Sequence variants of a minibinder against a Eubacterium peptidase-domain protein

The target was the peptidase S24/S26A/S26B/S26C domain-containing protein from Eubacterium.

Target sequence: MNKVVSIEDIVPLIKEQLNYNGTVRFTPKGNSMLPTLRNNKDSVTLKSPLFPLKKYDIAFYVRDNGQYVLHRIVDIPKDGTYTMRGDNQFVNEKGITQEQIIGIVEHFSRKGKEYSGTEMSYKLYCIVWCKTVKIRKWLRKLRHIAGKIKRKLLGIVR

Starting 90-residue minibinder: GQHFVIADGEPLYLDENGNVVLANRPLTKKEREKYATQSDKEALAKLSPEQQAIVKRQMKRLKEIAKKAPDAENPEDAIRLQFSFPPKKQ

Predicted complex (target, then binder):
């Protein structure tokens, strides 16, 4: 029988598991890592972070407001912090410290296939996807505007 | 929010790569057939004493958390949580 458990109750167990050189696997919820990770269908395996982390690593971390987040490192400024962004998002989150990072994704499952993150095609995907964020944001704006116009036209026709 | 769905009372097993797995989920038919002859003692013996203590502590904490948790209403929304330990070093 399946039980619903808060992330606050589970995170201490995750931290201990990683601290003693284990791994943790779970299926993330939410759409912020699309198209890389599908809501509640794909899985990630976390390992303990070995600093410094690399650009394009996916990290599990806690925000200052206590939220637990799984997003990609998109920049590493010289001030020792990490800049994060979900693959389906368009705004950077700056100032994430080493102490806020709980784990990094060692490998993940997507559509039944396992990826270690060392694949050249995956590395190229990360570069292209992260460099095209402005174009993708502009295209989303166009779709939103087109949808508004279509809804107005349908209402007028009535 | 951020919630995990854990399965009640799942076993330890040794996977194909030699990792000791605390599967906090029902095993699939294939997994049950593959690992059905293993005991928790056999899996634990592959770990260092320090790792064994951690596994036992994690099992106890998960059980305690699960006792107080409500049942999951929608299995499709279940987040499966699994812990793995590499084999002890020689």
């Amino acid at each position: 029988m399946n039980k619903v458990v808060s992330i606050e109750d589970i995170v201490p167990l995750i931290k201990e598991q990683l601290n003693y050189n284990g791994t943790v696997r779970f299926t993330p919820k939410g759409n912020s890592m699309l198209p890389t990770l599908r809501n509640n269908k794909d899985s990630v395996t976390l390992k303990s972070p070995l600093f410094p982390l690399k650009k394009y690593d996916i990290a599990f971390y806690v925000r200052d407001n206590g939220q637990y987040v799984l997003h990609r490192i998109v920049d590493i400024p010289k001030d020792g912090t990490y800049t994060m962004r979900g693959d389906n998002q368009f705004v950077n989150e700056k100032g994430i410290t080493q102490e806020q990072i709980i784990g990094i994704v060692e490998h993940f499952s997507r559509k039944g296939k396992e990826y270690s993150g060392t694949e050249m095609s995956y590395k190229l995907y990360c570069i292209v996807w992260c460099k095209t964020v402005k174009i993708r944001k502009w295209l989303r704006k166009l779709r939103h505007i087109a949808g508004k116009i279509k809804r107005k036209l349908l209402g007028i026709v009535r | 929010g951020q919630h995990f769905v854990i399965a009640d009372g799942e076993p330890l097993y040794l996977d194909e790569n030699g990792n000791v797995v605390l599967a906090n989920r029902p095993l699939t038919k294939k997994e049950r057939e593959k690992y059905a002859t293993q005991s928790d003692k056999e899996a634990l013996a592959k770990l260092s004493p320090e790792q064994q203590a951690i596994v036992k502590r994690q099992m106890k904490r998960l059980k305690e958390i699960a006792k107080k948790a409500p049942d999951a209403e929608n299995p499709e929304d279940a987040i499966r949580l699994q812990f793995s330990f590499p084999p002890k070093k020689q």

All structures and binding effects described here were computed, and only experiments could confirm them.

The first variant was F4H+P70V+F83H. Binder Phe4 had rested against target Ile7, Ile10 and Phe26, Pro70 had shared a backbone hydrogen bond with target Val4, and Phe83 had touched target Leu13, Gln17 and Val24. Predicted affinity fell sharply from the start, and no reliable pose emerged. Polar histidines probably suited these largely hydrophobic patches poorly, although the proline edit may have contributed.

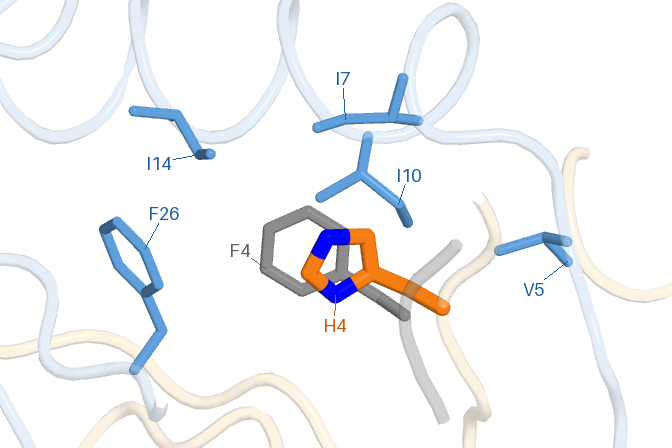
F4H beside target Val5, Ile7, Ile10, Ile14 and Phe26, with the old side chain gray, the new one orange and target residues blue. These views use one predicted model apiece and draw its polar contacts as dashes; the discussion ignores those that don't recur across predictions.

I54R+A69L, also made from the start, replaced a helix residue lying against target Tyr20 and a loop alanine grazing target Lys3, Val4 and Val5. It ranked far lower. The complex could not be modelled with confidence, leaving the cause unclear.

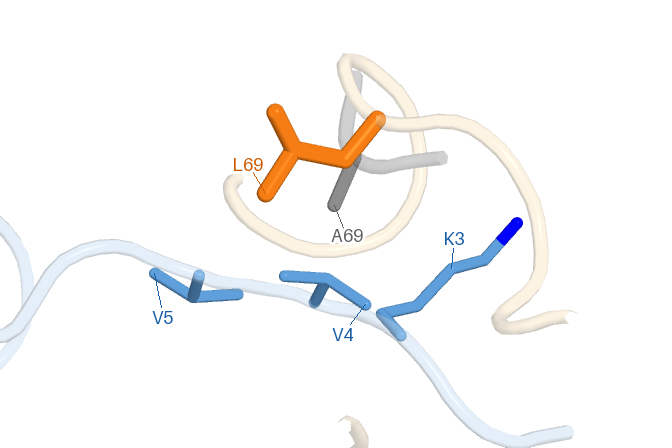
A69L beside target Lys3, Val4 and Val5.

V5N changed a residue of the binder's first strand that touched target Asn2 and Val4. Predicted binding was essentially unchanged, and the edit was not kept. The asparagine only brushed target Asn2, suggesting that the valine's packing mattered little.

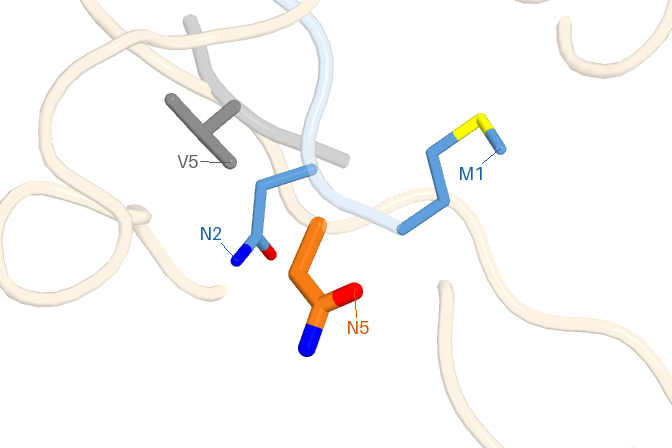
V5N near target Met1 and Asn2, with the old binder overlaid on the new pose.

I79Q replaced a loop isoleucine that lay against target Phe26, Thr27 and Lys29. Predicted affinity rose, and this variant became the working design. The glutamine stayed against target Lys29 and hydrogen-bonded to the backbone of target Thr27. An amide able to satisfy a backbone group probably suited this spot better than a hydrocarbon.

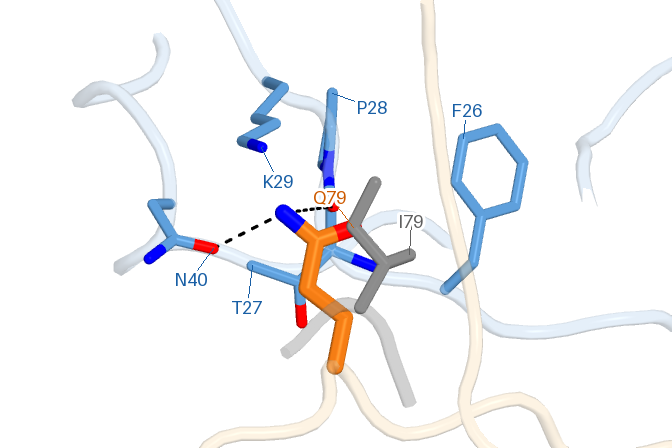
I79Q with target Phe26, Thr27, Pro28, Lys29 and Asn40.

L62Y+F85H altered a helix leucine touching target Leu13 and a loop phenylalanine touching target Gln17 and Gly22. Predicted binding was weaker than for the working design. The pose shifted: binder Tyr62 still met target Leu13, but binder His85 had no stable contact. Either the bulkier tyrosine or the lost phenyl ring could have been responsible.

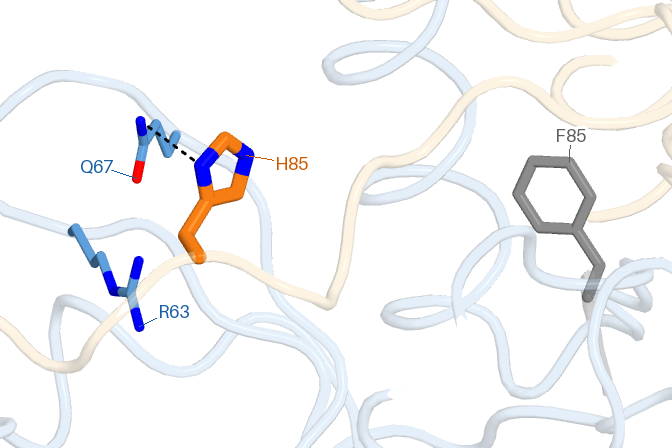
F85H with target Arg63 and Gln67, the old binder superposed on the new pose.

I54V+A66L changed helix residues in contact with target Tyr20 and Lys3, respectively. The pair was predicted to strengthen binding and was carried forward. Both residues kept their partners, while binder Asp8 gained a backbone hydrogen bond with target Met1, binder Ala69 met target Lys3, and binder Phe85 reached target Asn21. The helix may have seated better, but neither edit was tested alone.

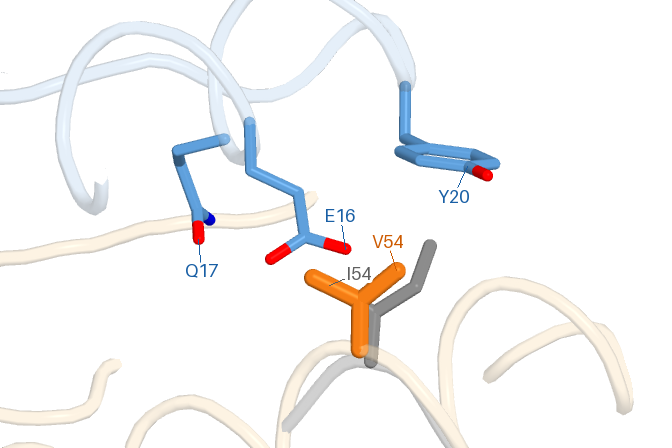
I54V beside target Glu16, Gln17 and Tyr20.

R61N+D71S replaced an arginine that touched target Leu13 and formed a salt bridge with target Glu16, and an aspartate that touched target Met1 and paired with target Lys3. The variant ranked about level with the working design, which was retained. Both salt bridges disappeared while the packing persisted, so these charge pairs seemed dispensable.

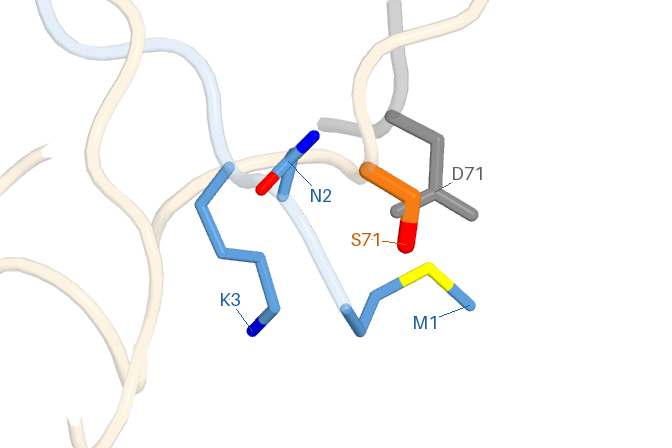
D71S near target Met1, Asn2 and Lys3.

Next came V5G+Q82Y+F85N. Binder Val5 had touched target Asn2, Gln82 had paired its backbone with target Arg25, and Phe85 had covered target Gln17, Tyr20, Asn21 and Gly22. Predicted affinity fell steeply. Binder Gly5 scarcely reached the target, Tyr82 lost the strand pairing, and Asn85 held no lasting contact. Losing both pairing and aromatic packing was a plausible cause, and glycine may also have loosened the first strand.

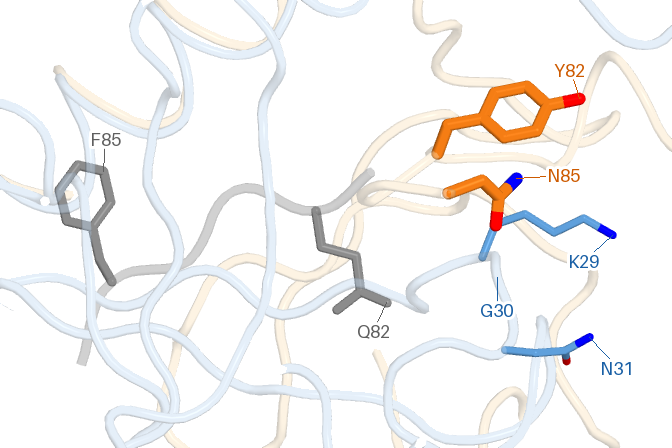
Q82Y and F85N with target Lys29, Gly30 and Asn31, the old binder overlaid on the new pose.

V54R changed only the valine resting on target Tyr20. The edit was predicted to weaken binding. The arginine still met that tyrosine, but binder Glu50 and Phe85 no longer did, suggesting that the long, charged side chain crowded out its neighbors.

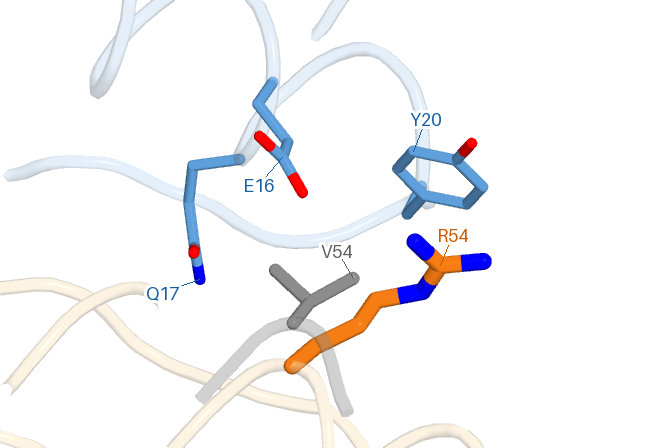
V54R beside target Glu16, Gln17 and Tyr20.

Q2S+D71P replaced a glutamine that touched target Ile7 and Tyr68 and hydrogen-bonded to both backbones, along with the aspartate at target Met1 and Lys3. Predicted affinity held about steady, and neither edit was adopted. Binder Ser2 kept only the backbone bond to target Ile7, and binder Pro71 made just glancing contacts. Neither original side chain appeared essential.

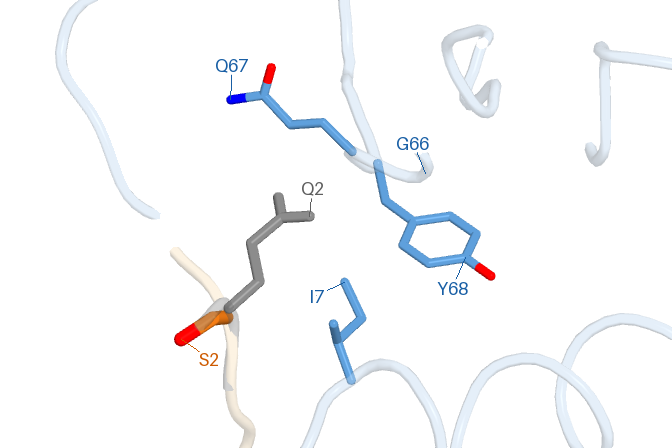
Q2S with target Ile7, Gly66, Gln67 and Tyr68.

F4V exchanged the ring lying against target Ile7, Ile10 and Phe26 for a smaller branched group. Predicted binding stayed much the same, and the working design kept phenylalanine. The valine preserved the backbone bond to target Val5 and packed against target Val5 and Ile7, so a smaller, strand-favoring hydrophobic residue apparently sufficed.

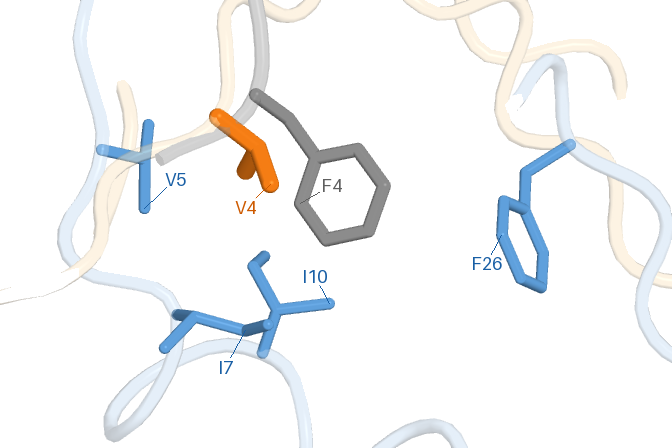
F4V beside target Val5, Ile7, Ile10 and Phe26.

D71E+F85I altered the aspartate paired with target Lys3 and the ring spanning target Gln17, Tyr20, Asn21 and Gly22. This variant ranked lower. The glutamate touched target Met1 and Lys3 without a salt bridge, and the isoleucine reached only target Gln17. Because that bridge had been lost before at no evident cost, the smaller footprint at binder position 85 was the likelier cause.

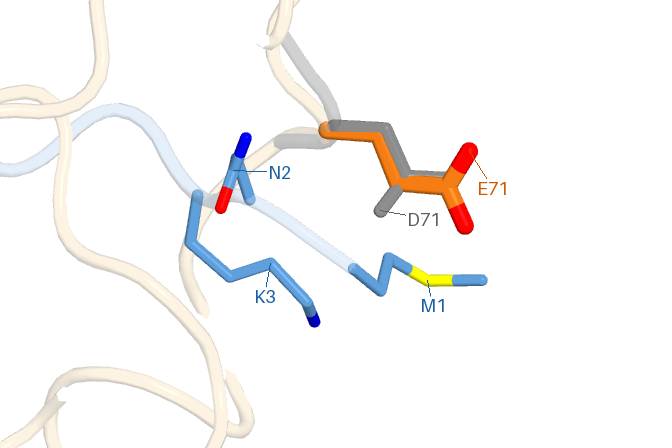
D71E near target Met1, Asn2 and Lys3.

Q2W+A7H+Q82F changed the glutamine at target Ile7 and Tyr68, an alanine skimming target Met1 and Asn2, and the glutamine paired with target Arg25. Predicted binding was much weaker. Yet the tryptophan touched target Ile7, Phe26, Pro28, Phe60 and Leu70, the histidine remained peripheral, and the phenylalanine kept the backbone pairing and packed against target Arg25. The contacts did not explain the loss.

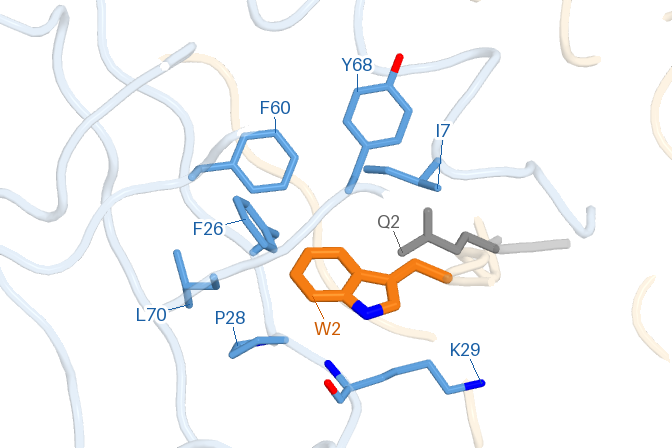
Q2W among target Ile7, Phe26, Pro28, Lys29, Phe60, Tyr68 and Leu70.

I6L+Q58I+R80D involved a strand residue paired with target Lys3 and touching target Val5, a helix glutamine packed against and hydrogen-bonded to target Leu13, and a loop arginine grazing target Arg25, Phe26 and Thr27. The variant ranked higher and became the working design. Binder Leu6 kept the same contacts, Ile58 lay against target Gln17, and Asp80 still made only light contact. New helix packing, or a more favorable charge near target Arg25, may have helped, but the edits were not separated.

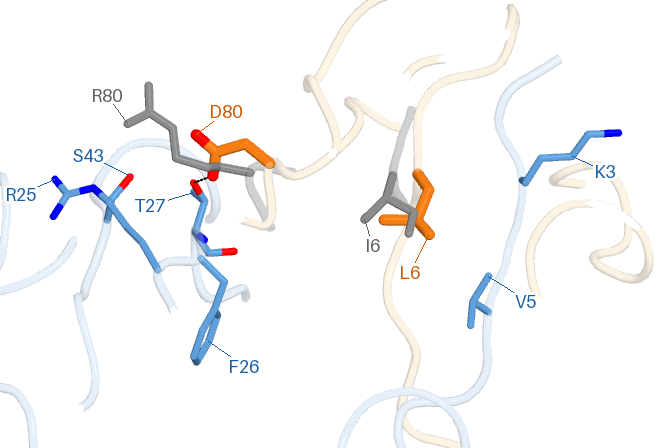
I6L and R80D with target Lys3, Val5, Arg25, Phe26, Thr27 and Ser43.

F4Y+D80P+L81I replaced the ring at target Ile7, Ile10 and Phe26, the aspartate near target Arg25, and a strand leucine touching target Ile10. Predicted affinity fell. The tyrosine met target Ile7, Phe26 and Pro28, the isoleucine met target Val24 and Phe26, and the proline stayed marginal. Reduced coverage of target Ile10, or proline's constraint on the adjoining strand, might have accounted for the decline.

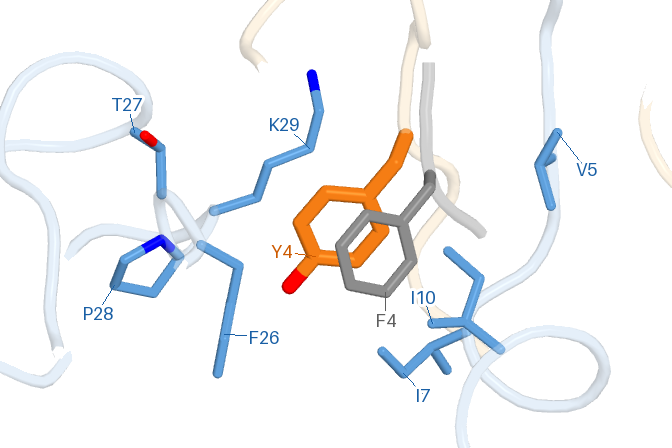
F4Y with target Val5, Ile7, Ile10, Phe26, Thr27, Pro28 and Lys29.

P70E changed the loop proline whose backbone bonded to target Val4. Weaker binding was predicted. The glutamate formed a salt bridge with target Lys3, but the backbone bond was lost and the pose shifted. Proline's rigidity had probably held the loop in register, a role the new charge pair did not replace.

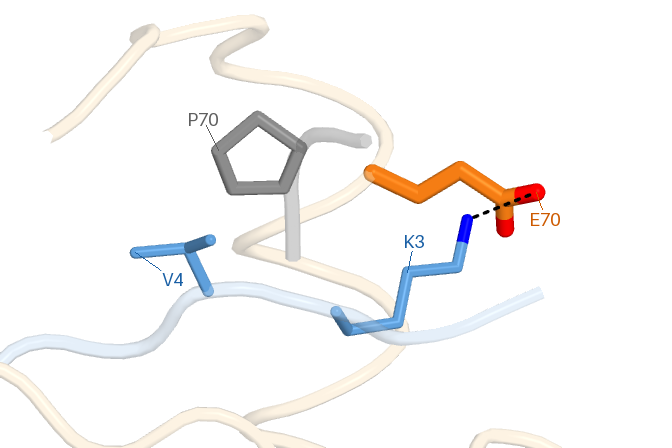
P70E beside target Lys3 and Val4.

The best design overall carried I6L+I54V+Q58I+A66L+I79Q+R80D. It ranked far higher than the start, with a confidently predicted interface.

Final sequence: GQHFVLADGEPLYLDENGNVVLANRPLTKKEREKYATQSDKEALAKLSPEQQAVVKRIMKRLKEILKKAPDAENPEDAQDLQFSFPPKKQ

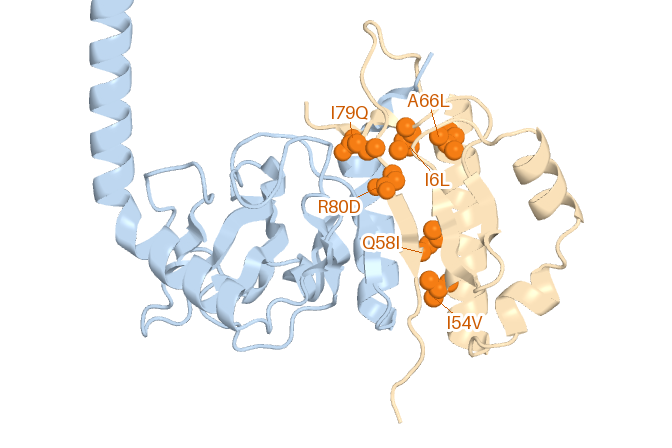
The final complex, with the target pale blue, the binder pale orange and side chains that differ from the start as orange spheres.

Taken together, the predictions favored a binder that paired its backbone with target Asn2 to Ile7 through positions 2, 4, 6, 70 and 72, and with target Thr23 and Arg25 through positions 84 and 82. Hydrophobic binder side chains at 4, 6, 62, 65, 81 and 83 covered the target surface around Val5, Ile10 and Leu13, with valine serving about as well as phenylalanine at 4. Single edits to the binder supported a hydrogen-bonding glutamine at 79, proline at 70 and compact valine over arginine at 54. Support for phenylalanine at 85, leucine at 6 and 66, isoleucine at 58 and aspartate at 80 came only from combined edits.

Binder positions 2, 5, 61 and 71 tolerated some substitutions, and the salt bridges from 61 and 71 appeared optional. The predictions disfavored arginine at 54 and glutamate at 70 and, less certainly, histidine at 4 or 83, aromatic residues at 82 and loss of the phenyl ring at 85.